# Reading a nanobody interface on a glutaredoxin domain

The binder covers a surface made of two helices, an exposed strand and the loops beside them, with aromatic and aliphatic side chains lying among polar groups. The target is a glutaredoxin domain-containing protein from Chloroflexus, possibly just one domain of it, and the binder is a 119-residue nanobody. Every structure and binding effect here is a prediction, and nothing has been measured.

Target sequence: MAWQLTLYSAADCDDTAQTRALLHERQIVFHEHSIDHDPVAEQFVVFINGGYRSTPTLVFAAGRFKLVVTEPTEAELETALQIAAGLPPAH

Starting nanobody: QVQLVESGGGLVQAGGSLRLSCAASGYSVSDLDNGWYRQAPGKERELVAGILSDGGRTYYADSVKGRFTISRDNAKNTVYLQMNSLKPEDTAVYYCAALYQGGIRLEYWGQGTQVTVSS

Modelled complex:
């Protein structure tokens, strides 16, 4: 894999459970980061979502790039995976 | 193609000031969200300051509020981070970033510039 994946989540978010299941179905390795008790992570999520505290937020990190997708549908997740596969490797 | 080049880093005494610049090409800084991140040794990269393209709303890490100011100059296509009252804990590599808005977004980072604050 050329990238690392972080799933930013919050408690009581049904969309997070759905996204987690899609990732597990595809056997994709990811790190889950809750924003509920992490003001730094929460501020990051708000910033990259244009002012909204939106979860789940997926971040694929590769080299000098981050690919961000928020509240993905299955189709959006597949598109993000295809784009991420073309990113340069992480350091 | 998007390129971001940071400059303005260096060694500074505690209590001093630095202004970081991020020269952008391949896009207009008014069209994208821009941010400054930092990474100290042994720590994960964290958002320091952000400025949204829509409305110009700004965000700051609590540790830098009141000391750092993000801004942009559309005519020079450049994003700035004014850093005042610098502390040794501000020592880090600082990265400029640009984020396209949309459903699936790509954030570009520059190469980084070192800031070292001595006591």
């Amino acid at each position: 894999m050329a990238w690392q994946l972080t799933l930013y989540s919050a408690a009581d978010c049904d969309d997070t459970a759905q996204t987690r299941a899609l990732l597990h179905e595809r056997q994709i390795v990811f790190h889950e980061h809750s924003i509920d008790h992490d003001p730094v992570a929460e501020q990051f999520v708000v910033f990259i979502n244009g002012g909204y505290r939106s979860t789940p937020t997926l971040v694929f990190a590769a080299g000098r790039f981050k690919l961000v997708v928020t509240e993905p549908t299955e189709a959006e997740l597949e598109t993000a995976l295809q784009i991420a596969a073309g990113l340069p490797p992480a350091h | 193609q998007v390129q971001l080049v940071e400059s303005g880093g260096g060694l500074v005494q505690a209590g001093g000031s630095l202004r970081l610049s991020c020269a952008a090409s391949g896009y207009s800084v008014s069209d994208l969200d821009n941010g400054w991140y930092r990474q100290a040794p042994g720590k994960e990269r964290e958002l320091v300051a952000g400025i949204l393209s829509d409305g110009g709303r700004t965000y700051y890490a609590d540790s830098v509020k009141g000391r750092f100011t993000i801004s942009r100059d559309n005519a020079k296509n450049t994003v700035y981070l004014q850093m005042n009252s610098l502390k040794p804990e501000d020592t880090a590599v600082y990265y400029c970033a640009a984020l396209y808005q949309g459903g699936i977004r790509l954030e570009y980072w520059g190469q980084g510039t070192q800031v070292t604050v001595s006591s």

Numbering runs sequentially along each chain, without an antibody scheme. At the start, the binder's CDR1, CDR2 and nearby framework lie against the target helix carrying Q43, F44 and F47, while CDR3 runs along the target strand from F65 to T70. All replacements are in the binder, and each design is compared with the parent sequence, the best so far.

## Design 1

Q: What comes of Y59N/G103R, in CDR2 and CDR3?

A: The pair is favored by the calculation and becomes the parent sequence. N59 gives up the tyrosine's packing on target V46. R103, where glycine only grazed the target, hydrogen-bonds to the backbone of target T70 and forms a salt bridge with target E76. That reach plausibly helps, though neither replacement is tested alone.

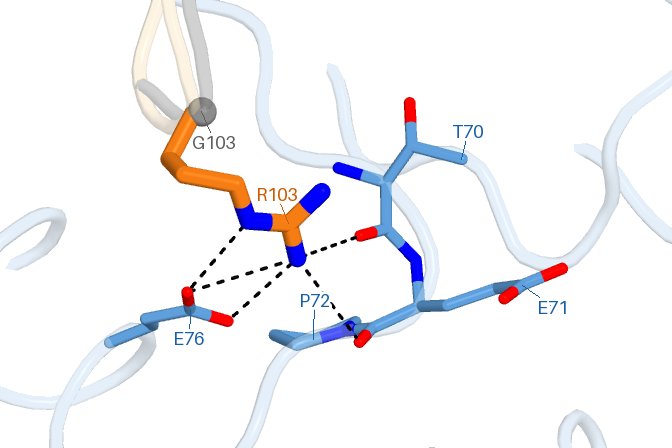
G103R beside target T70 and E76, with the old side chain gray, the new one orange and target residues blue. Each close-up shows one of several predicted models, with close polar atoms joined by dashes; the discussion ignores those that don't recur across predictions.

## Design 2

Q: How does G50L/N59M fare in CDR2?

A: It is a large predicted loss. Binder G50 and N59 sit at the edge of contact with target F47, and the variant cannot be placed reliably. Leucine may need room that glycine leaves free, but methionine could also be responsible.

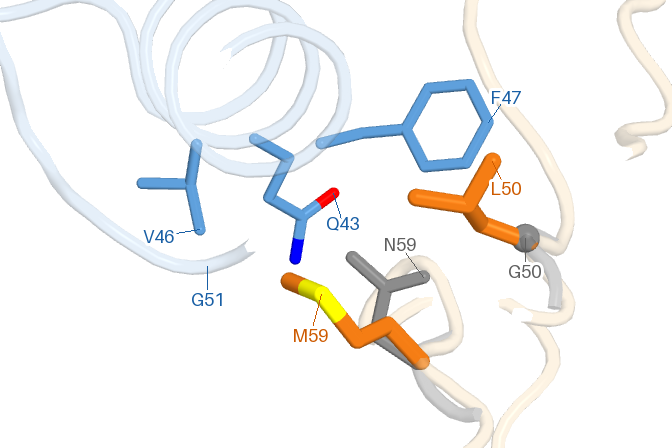
G50L/N59M laid onto the earlier design's pose, near target Q43, V46 and F47.

## Design 3

Q: What about N59R/Y108L, spanning CDR2 and CDR3?

A: This design underperforms badly in silico. In the parent sequence, Y108 rests on target F65, while N59 skims target Q43 and F47. No dependable complex emerges, so either the missing aromatic ring or the long, charged arginine may be at fault.

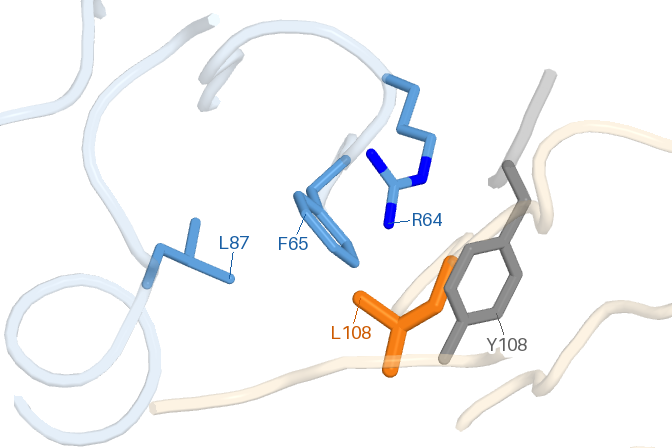
Y108L near target R64 and F65.

## Design 4

Q: What happens with E107I alone, in CDR3?

A: The calculation strongly disfavors it. E107 pairs backbone to backbone with target K66, and the variant's placement is too uncertain to read. Isoleucine could make the same bond, so the old contact does not explain the result.

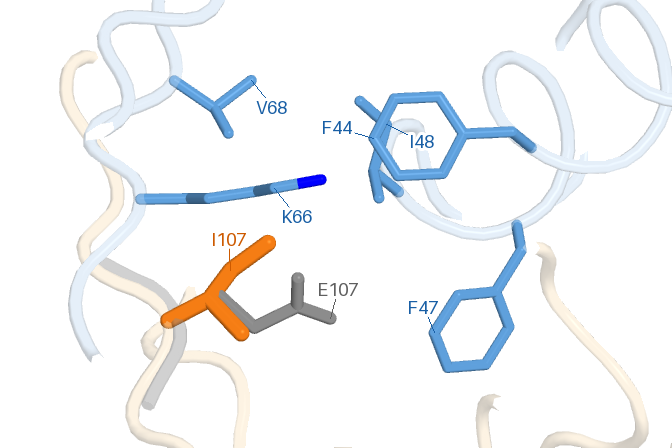
E107I near target F44, I48, K66 and V68.

## Design 5

Q: How does CDR3 respond to R103L/E107Y?

A: The result is a predicted loss. L103 has no salt bridge to target E76, though its backbone bonds to target T70. Y107 keeps the backbone bond to target K66 and adds packing on target I48 and V68. The binder shifts, however: its V2 reaches target F65 and G86, while its D33 and L47 leave target F47 and its Y37 leaves target F44. The new contacts apparently fail to repay the old.

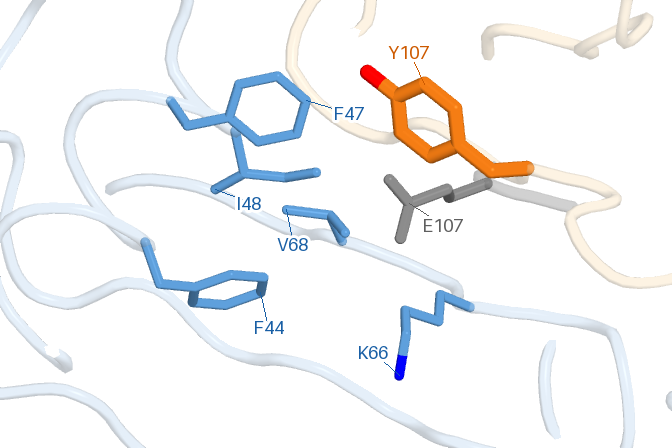
E107Y among target F44, I48, K66 and V68.

## Design 6

Q: What does I51W/R103H do, in CDR2 and CDR3?

A: It performs about the same in silico, and the parent sequence stays. Like the isoleucine, W51 hardly meets target F47. H103 loses the bonds to target T70 and E76, while binder R57 gains one to the backbone of target G50. The salt bridge thus seems dispensable, at least in this combination.

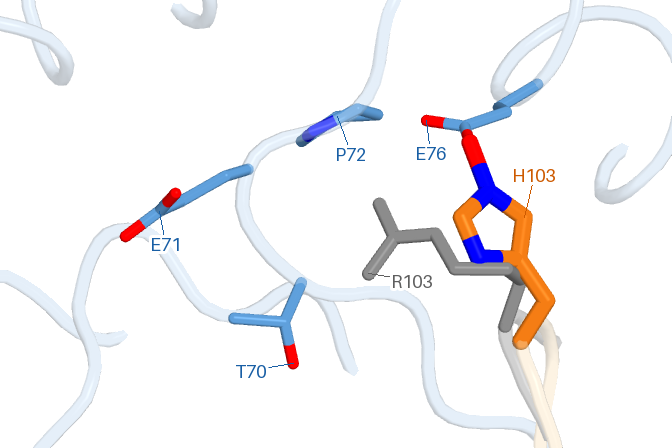
R103H beside target T70 and E76.

## Design 7

Q: And R103K/E107A, both in CDR3?

A: A large predicted loss follows, with no trustworthy arrangement of the chains. Lysine keeps the charge that faces target E76, and alanine could still bond to the backbone of target K66. Since histidine was tolerated at 103, suspicion leans toward the missing glutamate, without proof.

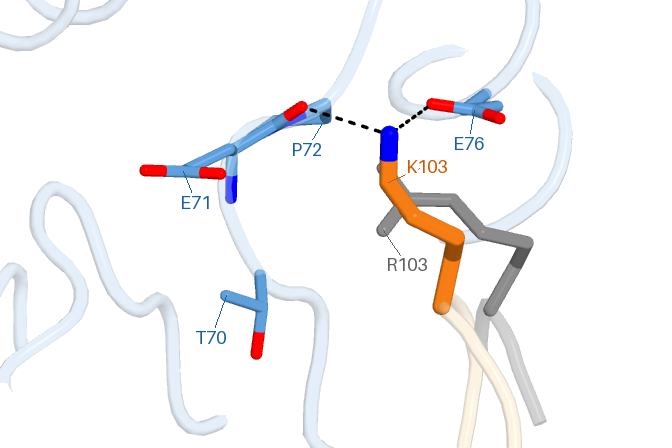
R103K near target T70 and E76.

## Design 8

Q: What follows from R105Q, in the middle of CDR3?

A: It is heavily disfavored by the calculation. R105 hydrogen-bonds to target N49, T70 and the backbone of I48, and it both packs on target V68 and pairs with its backbone. The variant yields no reliable model. Glutamine is shorter and has fewer donors, so it probably cannot span that network.

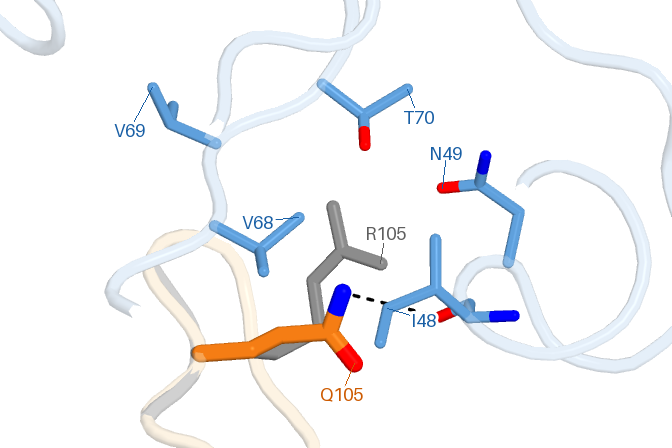
R105Q among target I48, N49, V68 and T70.

## Design 9

Q: Where does G50M/L106T, in CDR2 and CDR3, leave the design?

A: It underperforms by a wide margin in silico. Binder G50 lies just off target F47, and L106 covers target F65 and L67. The variant's position is unresolved. Threonine offers less nonpolar surface, and methionine again adds bulk at binder position 50, so either could matter.

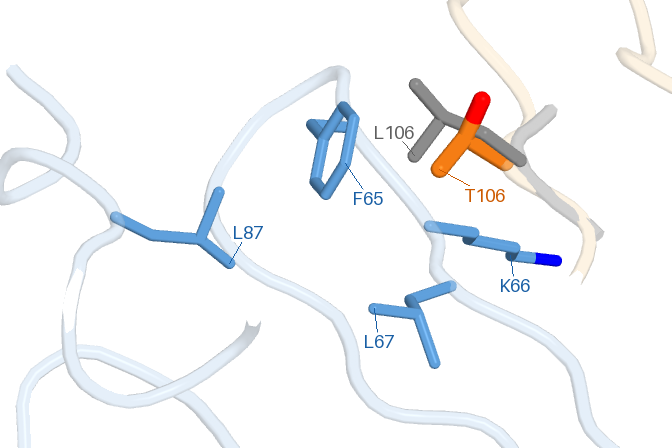
L106T near target F65 and L67.

## Design 10

Q: What is the effect of N34W/L99F, in CDR1 and CDR3?

A: The calculation disfavors the pair. W34 stays as marginal to target F47 as the asparagine was, while F99 adds F47 to the leucine's contact with target I48. Despite other gains, binder D33 loses target F47 and binder I104 loses target A80. The larger rings may unsettle their neighbors.

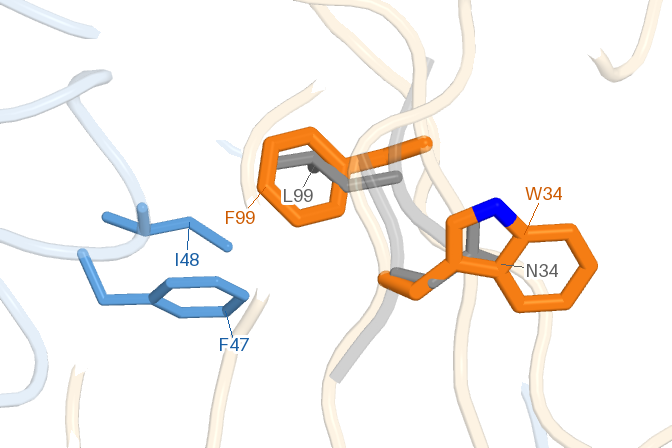
N34W/L99F beside target F47 and I48.

## Design 11

Q: How does G35V/G50R turn out, in CDR1 and CDR2?

A: The predicted loss is large. Both binder glycines lie at the fringe of target F47, and no credible complex is found once they are replaced. Leucine, methionine and arginine at binder position 50 all accompany large losses, which suggests limited space, although each comes with a second replacement.

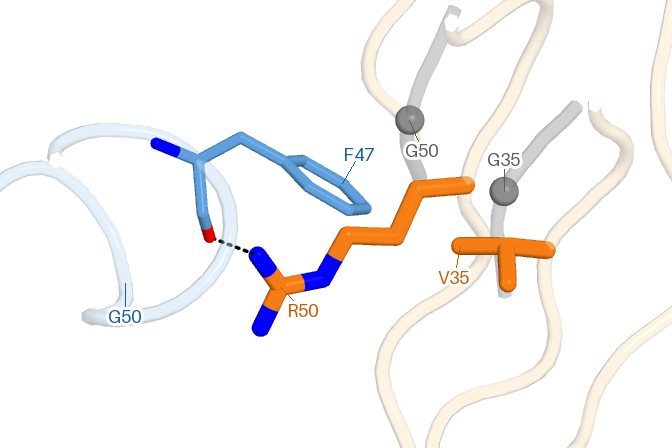
G35V/G50R near target F47 and G50.

## Design 12

Q: What of G35S/L99R, in CDR1 and CDR3?

A: It underperforms in silico. S35 now packs on target F47, and R99 keeps the leucine's contact with target I48. However, binder D33 comes off F47 and binder L52 comes off target G50. A charge beside nonpolar I48 may be costly, but the serine's share is unknown.

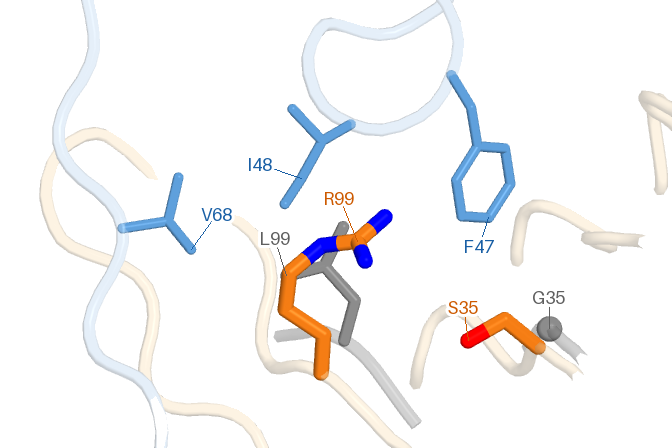
G35S/L99R near target F47 and I48.

## Design 13

Q: What does L52F do on its own, in CDR2?

A: It brings a predicted gain and is carried forward. F52 retains the leucine's contacts with target F47 and G50 and extends to target G51. Glycines leave backbone exposed, which plausibly suits a flat ring. Binder R57 also bonds to the backbone of target G50, binder N59 bonds to target Q43, and binder W109 meets target F65.

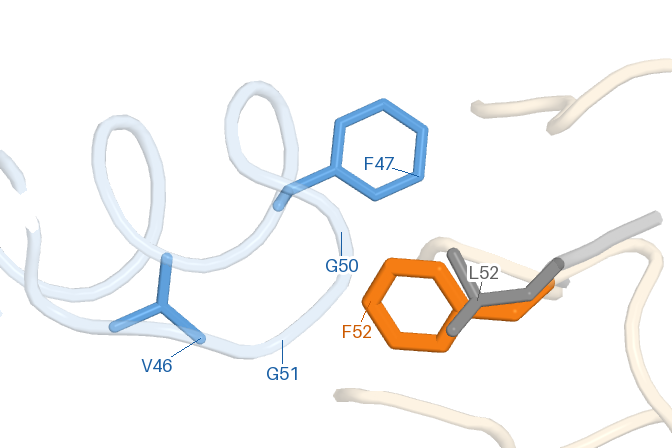
L52F against target F47, G50 and G51.

## Design 14

Q: How does E107I fare in this parent sequence?

A: It is disfavored by the calculation, less severely than before. I107 keeps the backbone bond to target K66 and packs on target F44, K66 and V68. Meanwhile binder D33 loses target F47, and binder N59 loses target Q43. As with tyrosine, extra nonpolar contact here may come at the expense of the fit along the helix.

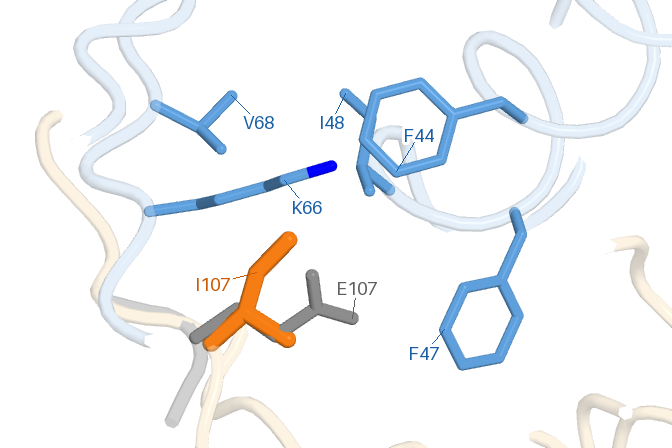
E107I among target F44, K66 and V68.

## Design 15

Q: What happens with F52N, in CDR2?

A: A predicted loss results. The ring covered target F47, G50 and G51, whereas asparagine only brushes the first two. Binder L47 and N59 also let go of target Q43. The order of phenylalanine, leucine and asparagine suggests that this site rewards broad nonpolar cover.

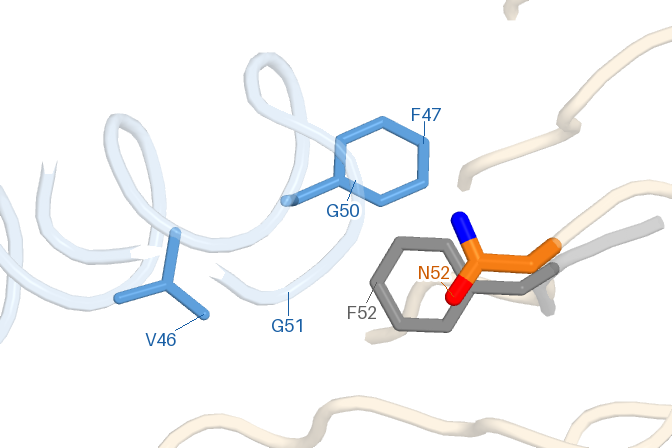
F52N near target F47, G50 and G51.

## Design 16

Q: What does R57K change, also in CDR2?

A: There is essentially no predicted change, so arginine stays. Its hydrogen bond to the backbone of target G50 disappears, and lysine finds no lasting partner. That bond probably contributes little, as is common where water competes for the same groups.

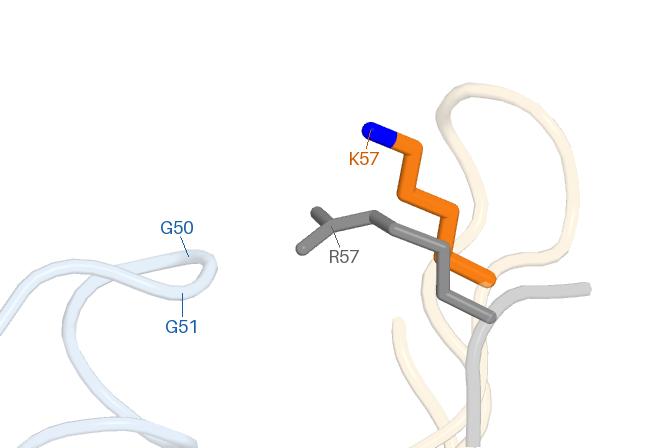
R57K near target G50 and G51.

## Design 17

Q: How does D33N/N59G do, in CDR1 and CDR2?

A: The pair underperforms in silico. N33 packs on target F47 as the aspartate did, but G59 has no side chain to maintain the hydrogen bond and packing with target Q43. That is the visible cost, although removing the charge at 33 may also count.

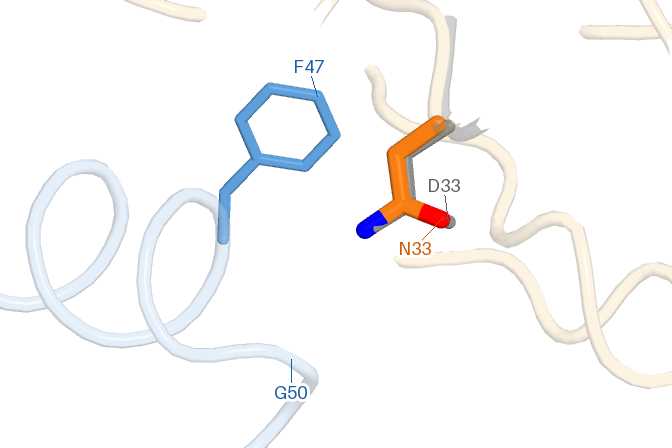
D33N beside target F47 and G50.

## Design 18

Q: What comes of I51V/I104D, in CDR2 and CDR3?

A: The calculation disfavors it. Binder position 51 remains peripheral to target F47. I104 nestled among target L67, V69, E76, T79 and A80, whereas D104 packs only on target I83, and binder R103 loses its bonds to target T70 and E76. A carboxylate likely suits this largely nonpolar patch poorly, especially beside another acid.

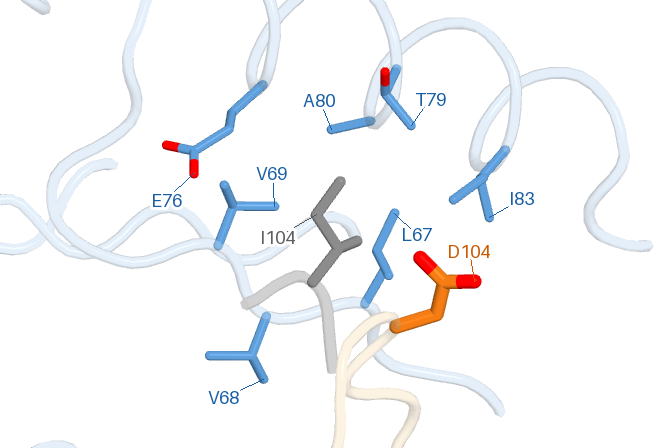
I104D near target L67, V69, E76, T79, A80 and I83.

## Design 19

Q: What is the effect of G35P/L106R, in CDR1 and CDR3?

A: It outperforms the parent sequence in silico and takes its place. P35 packs on target F47, which glycine only skirted, and R106 keeps target F65 while giving up L67. Binder R103 adds packing on target E76, but binder F52 loses target G51 and binder R45 comes near the like charge of target K66. Proline may supply shape and rigidity, though these mixed contacts do not settle which replacement helps.

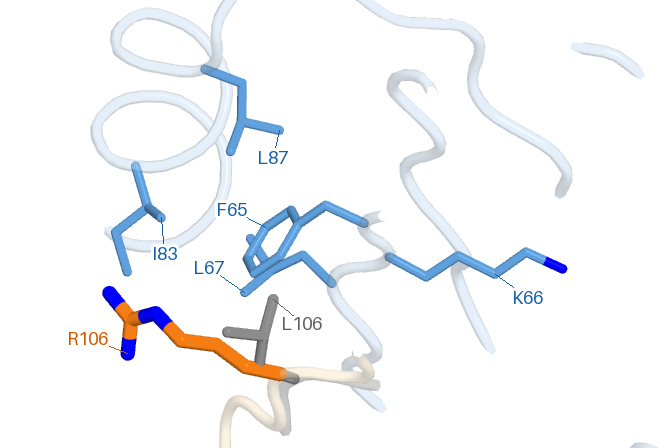
L106R near target F65 and L67.

## What this target wants

Design 19 is the overall best, carrying G35P/L52F/Y59N/G103R/L106R. It is a large predicted gain over the start, with a confidently modelled interface.

Final nanobody: QVQLVESGGGLVQAGGSLRLSCAASGYSVSDLDNPWYRQAPGKERELVAGIFSDGGRTNYADSVKGRFTISRDNAKNTVYLQMNSLKPEDTAVYYCAALYQGRIRREYWGQGTQVTVSS

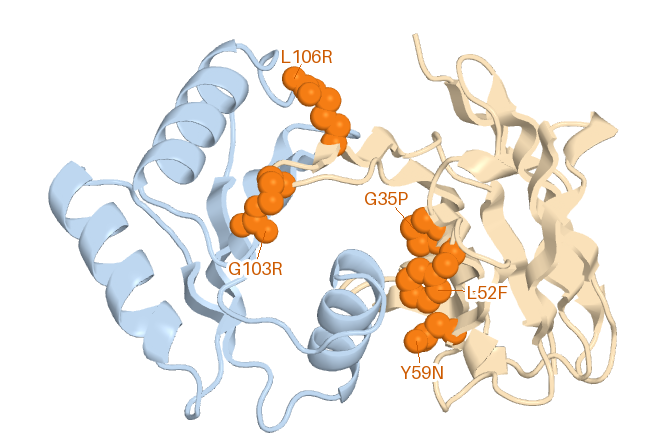
The final complex, with the target pale blue, the binder pale orange and side chains that differ from the start as orange spheres.

Along the target strand, the predictions favor a CDR3 that pairs its backbone with target V68 and K66, continued by framework W109 at target R64. They favor arginine at binder position 105 for its hydrogen-bond network, and glutamate at 107. On evidence from paired replacements, they also favor nonpolar I104 between strand and helix, L99 on target I48 and aromatic Y108 on target F65. Binder R103 suits target E76, though histidine can be tolerated.

Around target F47, the predictions favor an aromatic ring at binder position 52, with D33 and L47 staying in contact and N59 bonding to target Q43. Binder P35 and R106 are favored as a pair, while position 57 accepts arginine or lysine.

The calculations argue against shortening binder R105 or placing a small polar residue at 52 and, less directly, against bulk at binder position 50 or an acid at 104. They also disfavor nonpolar replacements at 107, where added contacts come with losses along the helix.